User: The target, a Hikeshi-like C-terminal domain-containing protein from Chlorophyta, is: MSASGPVFAVLFVGNSFPIPSTSLQQVDATHWVLDVCAAVGPNYQDLKDVCLFLTQPGSLDATCALGLYVSVGGSGWSYRGCVAASRPSEVMPLLWPESSQPPGPGAVQIGISLEPAQEVAEKEAPKVAAKGDFARRVGLDLFRYLESFNIPEQYLPSSILDRWFQKFQHKLQKDPDFLTRQADAL

The starting minibinder is: MSVAEKFKRAFVKQVLEALENGASEEERAKIFERYLREVFGGKEIEEVEAEIRKLSPEELAEAALEMLELLMEVVLNPQVYKEALAQ

Co-folded model of the target and the binder:
């Protein structure tokens, strides 16, 4: 009767009601699987985003996280994001892996994995790096466009972009800290 | 809607589309100037550039910082900006 383990739900943004963890197939103590086409129909490629969220405070130990993964037709599991007690909900892009053949019945899946927060943090780092690289490139293009107006260096020095990017990298790193936050107060 | 507001909305739209599609971010970032010019068309882009040329160097530097901050906010909070564009 007593619940053990995390209490969570999955929502295909704009395309489903919440799907509670009790409706997923729990394949072992730390893994759950959802048959996507059984849950929302055969047009899985129209789904762009998924929300994963905890529904009961305290159901997820502070040293753990829930990782979300996708799989199409034996493509293996591709990581998409996570939640933790300190950040209990997140919307993630599905980015369905490409398949050369239509997947068979039950071959389109969402996987949820209970993992040590430190191990999930290692999977989040490439996401942060990719965001940082994207922002750097767009910011550089913007800066070069504005420079084309022949602004004196004293008003738009090249160091502005570097300072901006350092501030941005700092803000990006704070998001991953939710996985390694210390319980140093209280 | 002013030309400056149209420019900002087009910028946000292009950033969000690049983030959502998961395609090569390097390729999408490199086409920033191209997409903005295509979205506004030659007439509106020329109007934006004419307004930019009216700015003092100090005003233009402030605008650059404002646009860089907008980029940061969109990358950090894309859902907020998706909702703002839908209005």
């Amino acid at each position: 009767m007593s619940a053990s383990g995390p209490v969570f739900a999955v929502l295909f943004v704009g395309n489903s009601f919440p799907i509670p963890s009790t409706s997923l197939q729990q394949v072992d103590a730390t893994h759950w699987v959802l048959d996507v086409c059984a849950a929302v129909g055969p047009n899985y490629q129209d789904l762009k985003d998924v929300c994963l969220f905890l529904t009961q405070p305290g159901s997820l130990d502070a040293t753990c996280a829930l990782g979300l993964y996708v799989s199409v037709g034996g493509s293996g599991w591709s990581y998409r994001g996570c939640v933790a007690a300190s950040r209990p909900s997140e919307v993630m892009p599905l980015l369905w892996p490409e398949s050369s053949q239509p997947p068979g019945p039950g071959a389109v899946q969402i996987g949820i994995s209970l993992e040590p927060a430190q191990e999930v943090a290692e999977k989040e780092a490439p996401k942060v790096a990719a965001k940082g690289d994207f922002a750097r490139r767009v910011g550089l293009d913007l800066f070069r466009y504005l420079e084309s107006f022949n602004i004196p260096e004293q008003y738009l020095p090249s160091s502005i972009l570097d300072r901006w990017f350092q501030k941005f990298q700092h803000k990006l790193q704070k998001d991953p800290d939710f996985l390694t936050r210390q319980a140093d107060a209280l | 809607m002013s030309v400056a507001e149209k420019f900002k909305r087009a910028f946000v739209k292009q950033v969000l589309e690049a983030l959502e599609n998961g395609a090569s971010e390097e390729e999408r970032a490199k086409i920033f100037e191209r997409y903005l010019r295509e979205v506004f068309g030659g007439k509106e882009i020329e109007e934006v550039e004419a307004e930019i040329r009216k700015l003092s160097p100090e005003e233009l530097a402030e605008a650059a910082l404002e646009m860089l901050e907008l980029l940061m906010e969109v990358v950090l909070n894309p859902q907020v900006y998706k909702e703002a564009l839908a209005q």

Where do they meet?

Reply: On a largely helical, hydrophobic target surface. Binder helix 4 runs from target Y155 past L142 and W164 to F168, helix 1 meets F134 and V138, and helix 3 meets F149. Residues numbered above 100 are all the target's. The structures and binding outcomes here are predictions, with no affinity measurements behind them.

User: What does the binder mutant F32L with P57W do?

Reply: It ranks worse than the start. In helix 2, residue 32 trades target L142 for Y145. W57 spreads over the target loop around Y155 but leaves P152, while binder E58 and A61 lose Y155. The bulky ring may displace its neighbours.

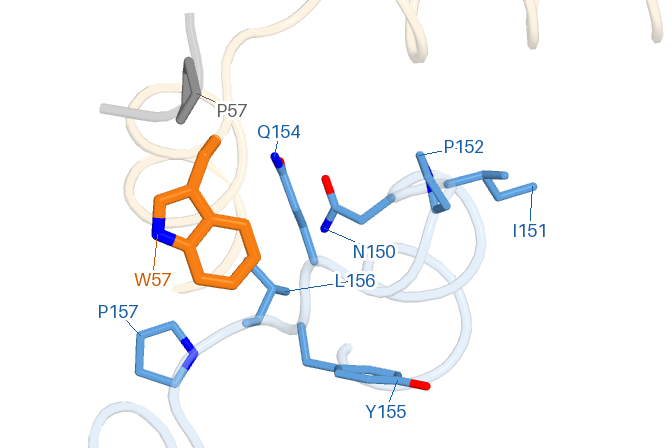
P57W near target P152 and Y155, with the old side chain gray, the new orange and target residues blue. Each close-up shows one of several predicted models, with close polar atoms joined by dashes; the text follows the consensus of the predictions, so the two can differ.

User: And I52Q with L68Y?

Reply: This ranks far lower, with no reliable binding pose predicted. I52 originally rests on target F149, and L68 against G139, L142, L161 and W164. Polar glutamine may suit F149 poorly, but this pair cannot separate the changes.

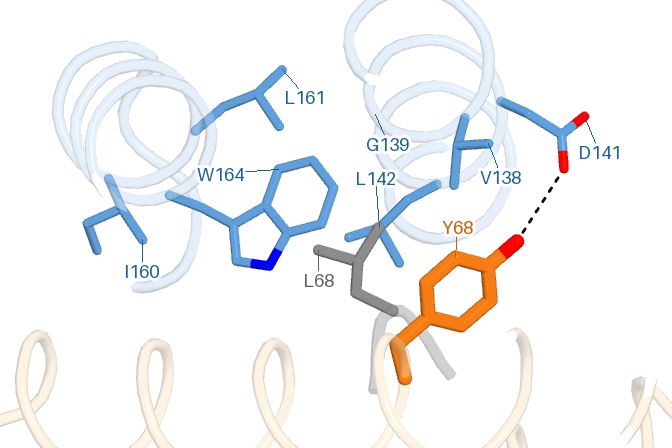
L68Y among target G139, L142, L161 and W164.

User: What about F32Y and L60R?

Reply: They are predicted to impair binding severely, leaving the pose uncertain. F32, against target L142, acquires a hydroxyl. L60, against F149 and I151, becomes charged, which is plausibly costly in that hydrophobic spot.

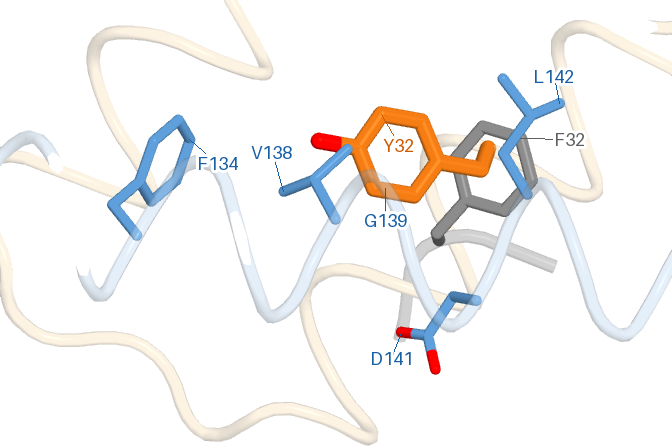
F32Y overlaid on the starting pose, near target V138 and L142.

User: F11L with R53V?

Reply: The ranking is essentially unchanged. The smaller L11 only grazes target V138, where F11 packs, and V53 keeps arginine's contact with F149. That contact apparently needs no positive charge.

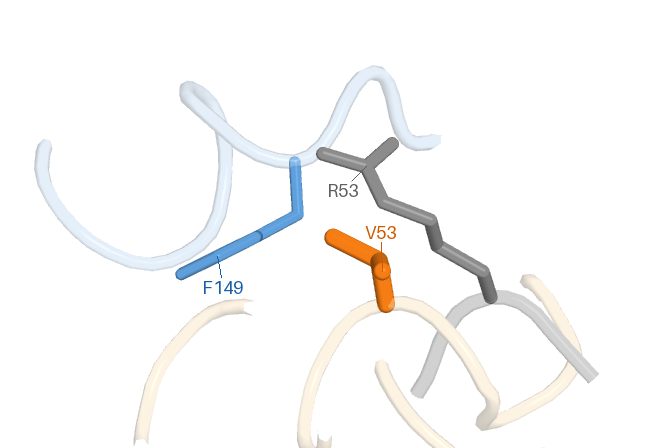
R53V beside target F149.

User: How do I52H and L68M fare?

Reply: The mutant ranks worse. H52 still meets target F149, though with a more polar ring. M68 keeps L161 and W164 but loses G139 and L142, so flexible methionine may fill this site less well.

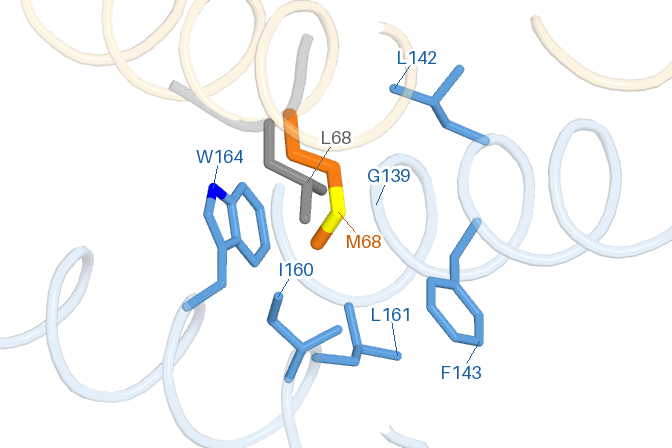
L68M near target L142, L161 and W164.

User: F32N with L71Y?

Reply: These are predicted to diminish binding. Small, polar N32 leaves target L142 and hardly reaches Y145. Y71 retains V138 and W164 and adds a hydrogen bond to the A135 backbone, but binder F11 and V15 lose V138 and F134. Lost packing may outweigh the new bond.

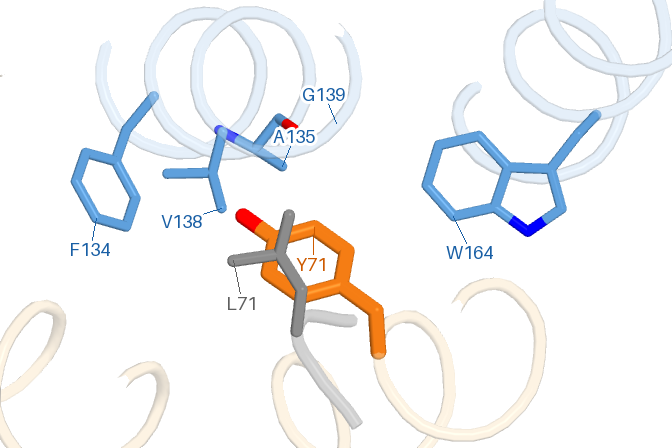
L71Y among target A135, V138 and W164.

User: What happens with L60F and L68A?

Reply: The ranking falls much lower. F60 adds target L146 to F149 and I151. A68 keeps W164 and touches F143 but gives up G139, L142 and L161, probably leaving a hollow mid-interface.

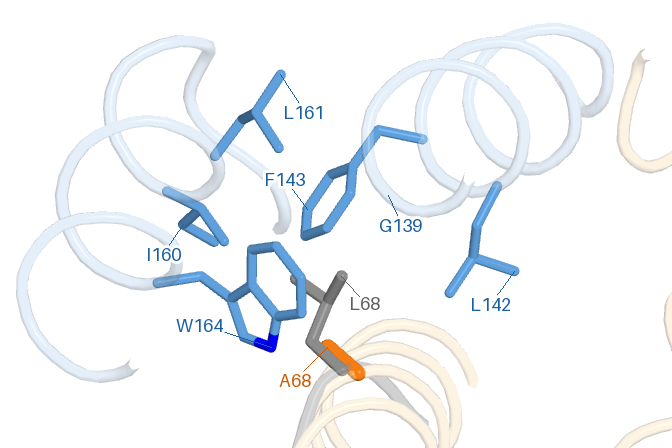
L68A near target L142, F143, L161 and W164.

User: E25I and L76V?

Reply: They rank worse. E25, in helix 2, has no steady partner, while I25 touches target A130. V76 keeps F168 but loses leucine's reach to K171 and L172. Nearby, binder E33 approaches target D141, a possible repulsion, so the cause is unclear.

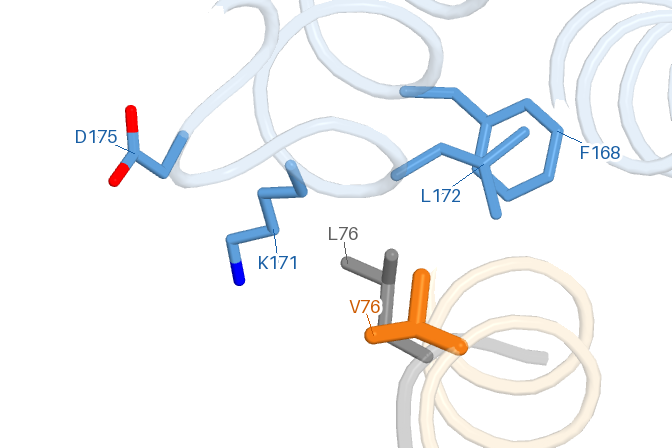
L76V beside target F168, K171 and L172.

User: L60N with M72Y?

Reply: Binding is predicted to be greatly diminished, and no dependable pose emerges. Asparagine puts a polar group where L60 meets target F149 and I151, and a rigid ring replaces M72 against W164, K167 and F168. Either could be responsible.

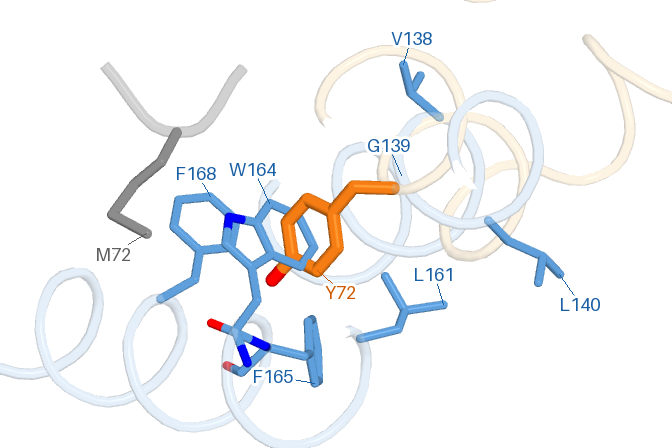
M72Y overlaid on the starting pose, near target W164 and F168.

User: Suppose F32W accompanies L68A.

Reply: That ranks far worse. W32 keeps target L142 and adds Y145, but A68 holds only W164. Both mutants containing A68 drop steeply, suggesting that this position needs bulk.

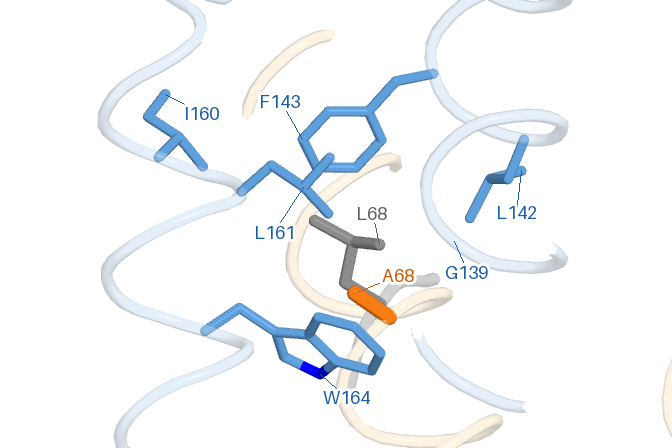
L68A near target G139, L142 and W164.

User: V15L and A64E?

Reply: The pair is predicted to impair binding heavily, with no trustworthy pose. V15, on target F134, grows slightly, while little A64, against L156, becomes larger and charged. Burying a carboxylate there is a plausible problem.

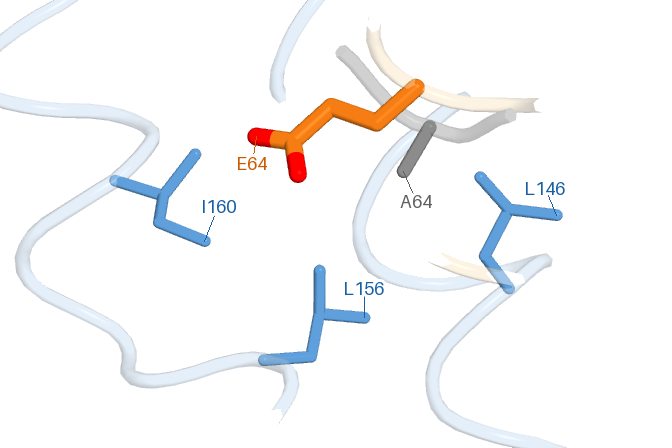
A64E overlaid on the starting pose, near target L146, L156 and I160.

User: V75L with L76F?

Reply: This ranks higher and replaces the start as the current lead. At the end of helix 4, L75 keeps target F134 and F168 and exchanges K131 for A135. F76 retains F168, K171 and L172 and reaches D175. Larger hydrophobic side chains seem to cover this patch better, although binder V15 loses F134.

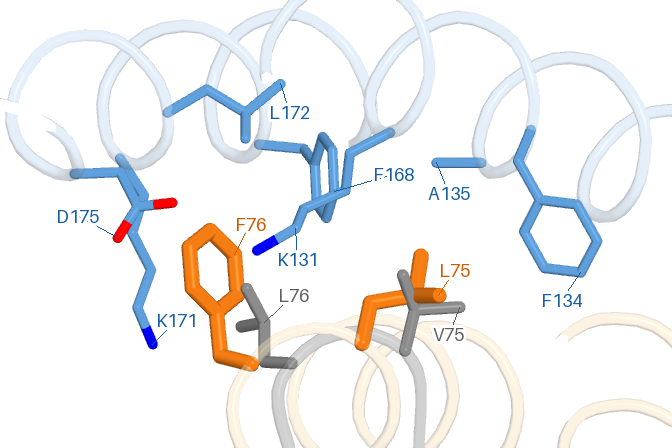
V75L and L76F near target F134, A135, F168 and L172.

User: What do L65K and M72E do to the current lead?

Reply: The mutant ranks about level, so neither is kept. K65 touches target L156 and I160 as leucine does, presumably through its hydrocarbon stem. E72 keeps F168, loses W164 and K167, and forms a salt bridge with K171, which may offset the lost packing.

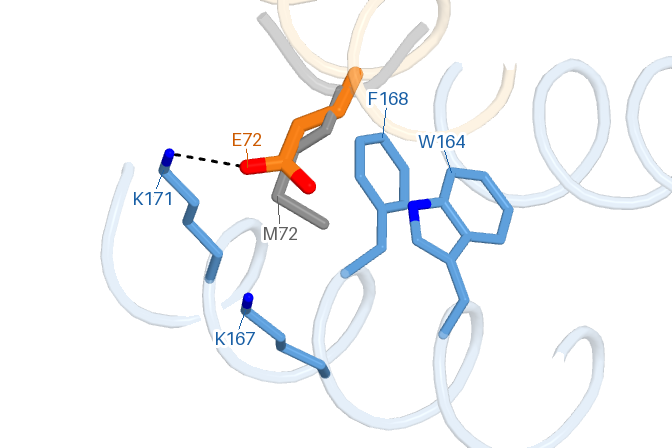
M72E near target F168 and K171.

User: E25K and I52A?

Reply: They rank far below the current lead, without a convincing pose. In the lead, E25 pairs with target R144 while lying near D141, and lysine reverses its charge. Alanine removes most of the side chain resting on F149. Either loss could matter.

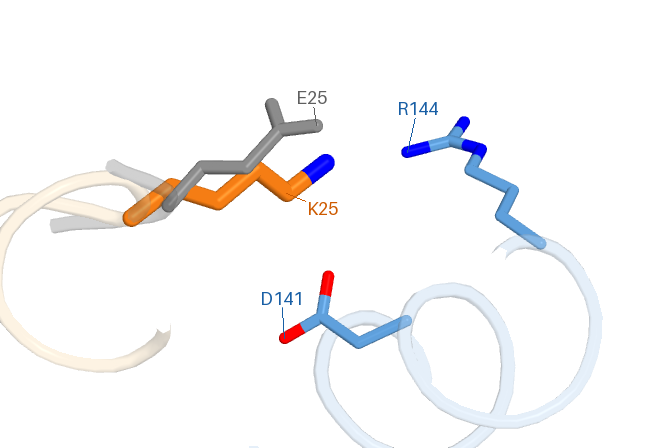
E25K overlaid on the lead's pose, near target D141 and R144.

User: A61G with L68Y?

Reply: These are predicted to boost binding, and both join the current lead. G61 only brushes target I151 and Y155, whereas alanine packs on Y155 and L156. Y68 keeps L142 and W164, trades L161 for I160, and hydrogen-bonds to the backbone of G139 and F143. Its ring and hydroxyl plausibly provide both filling and anchoring. This casts suspicion on I52Q in the earlier L68Y mutant, though the background differs too.

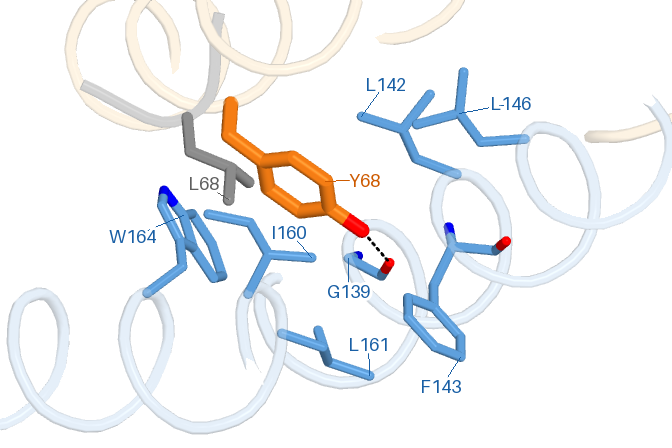
L68Y among target G139, L142, F143 and W164.

User: L19I and F76V?

Reply: The ranking hardly moves, and the current lead stays. I19 meets target F134 as leucine does. V76 loses F168 and L172 and scarcely touches K171. The contacts do not explain why this costs so little.

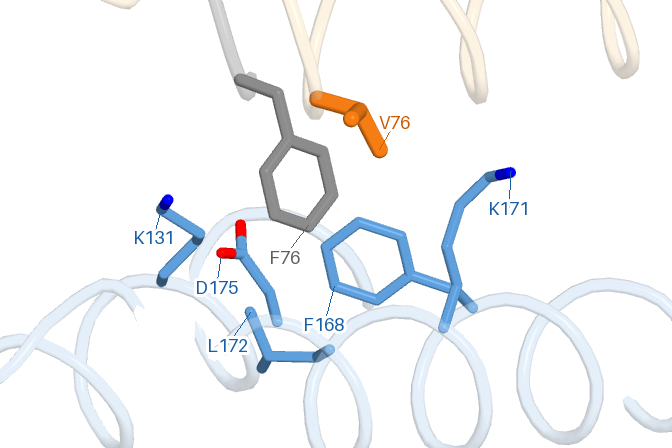
F76V near target F168, K171 and L172.

User: A18V with L65I?

Reply: The mutant ranks better and becomes the current lead. V18 offers target F134 more hydrophobic surface than alanine, which may help. I65 only skims Y155, L156 and I160, where leucine packs on the latter two. Neither change can be credited alone.

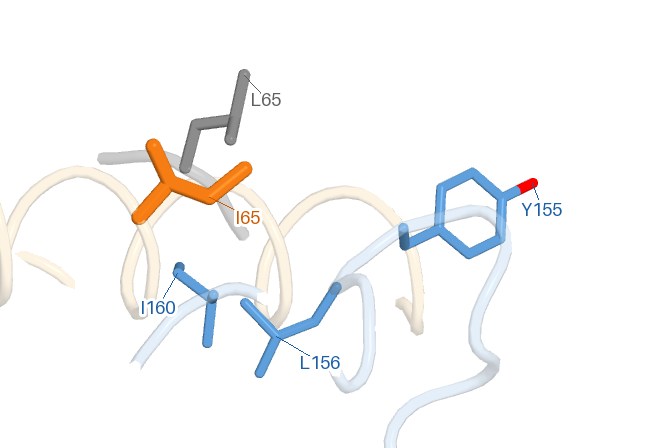
L65I beside target Y155, L156 and I160.

User: F7R and E25M?

Reply: They are predicted to impair binding sharply, and the pose becomes uncertain. In the current lead, F7 of helix 1 lies on target Y145 and L146, and E25 pairs with R144. The mutant puts charge on a hydrophobic patch and removes the charge behind that salt bridge, and both could hurt.

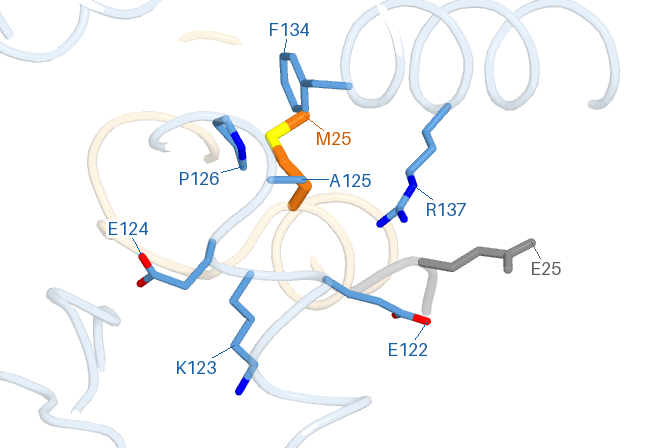
E25M overlaid on the lead's pose, near target E122, K123 and R137.

User: Which design comes out best overall?

Reply: The one carrying A18V, A61G, L65I, L68Y, V75L and L76F. It ranks far better than the start and has a confidently predicted interface.

Its sequence is: MSVAEKFKRAFVKQVLEVLENGASEEERAKIFERYLREVFGGKEIEEVEAEIRKLSPEELGEAAIEMYELLMEVLFNPQVYKEALAQ

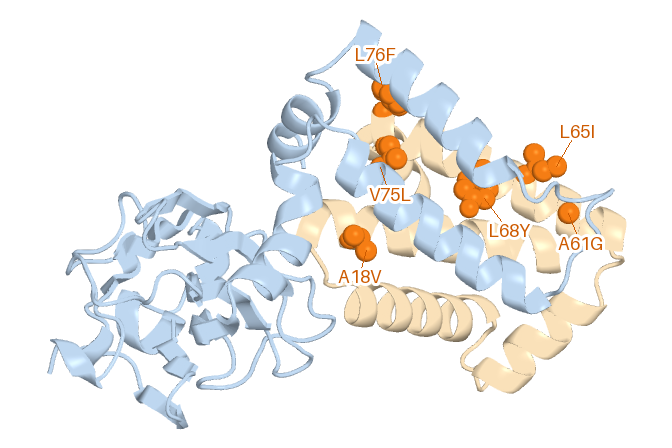
The final complex, with the target pale blue, the binder pale orange and side chains differing from the start as orange spheres.

User: So what does this target want from a binder?

Reply: The predictions favor a hydrophobic face on helix 4. At its centre is binder Y68, packing on target L142 and W164 and hydrogen-bonding to the target backbone. Binder L71, M72, L75 and F76 cover the patch around W164 and F168, while V18 and L19 meet F134. Binder I52 and L60 hold F149, small A64 fits against L146 and L156, and F7 and F32 lie on Y145. At the rim, binder E25 and R28 pair with target R144 and D141.

Since the changes come in pairs, these preferences are inferences. The predictions argue against alanine at 68, polar residues at 52 or 60, shrinking 52, charge at 7 or 64, and replacing F32 or E25. Positions 53 and 65 look more tolerant.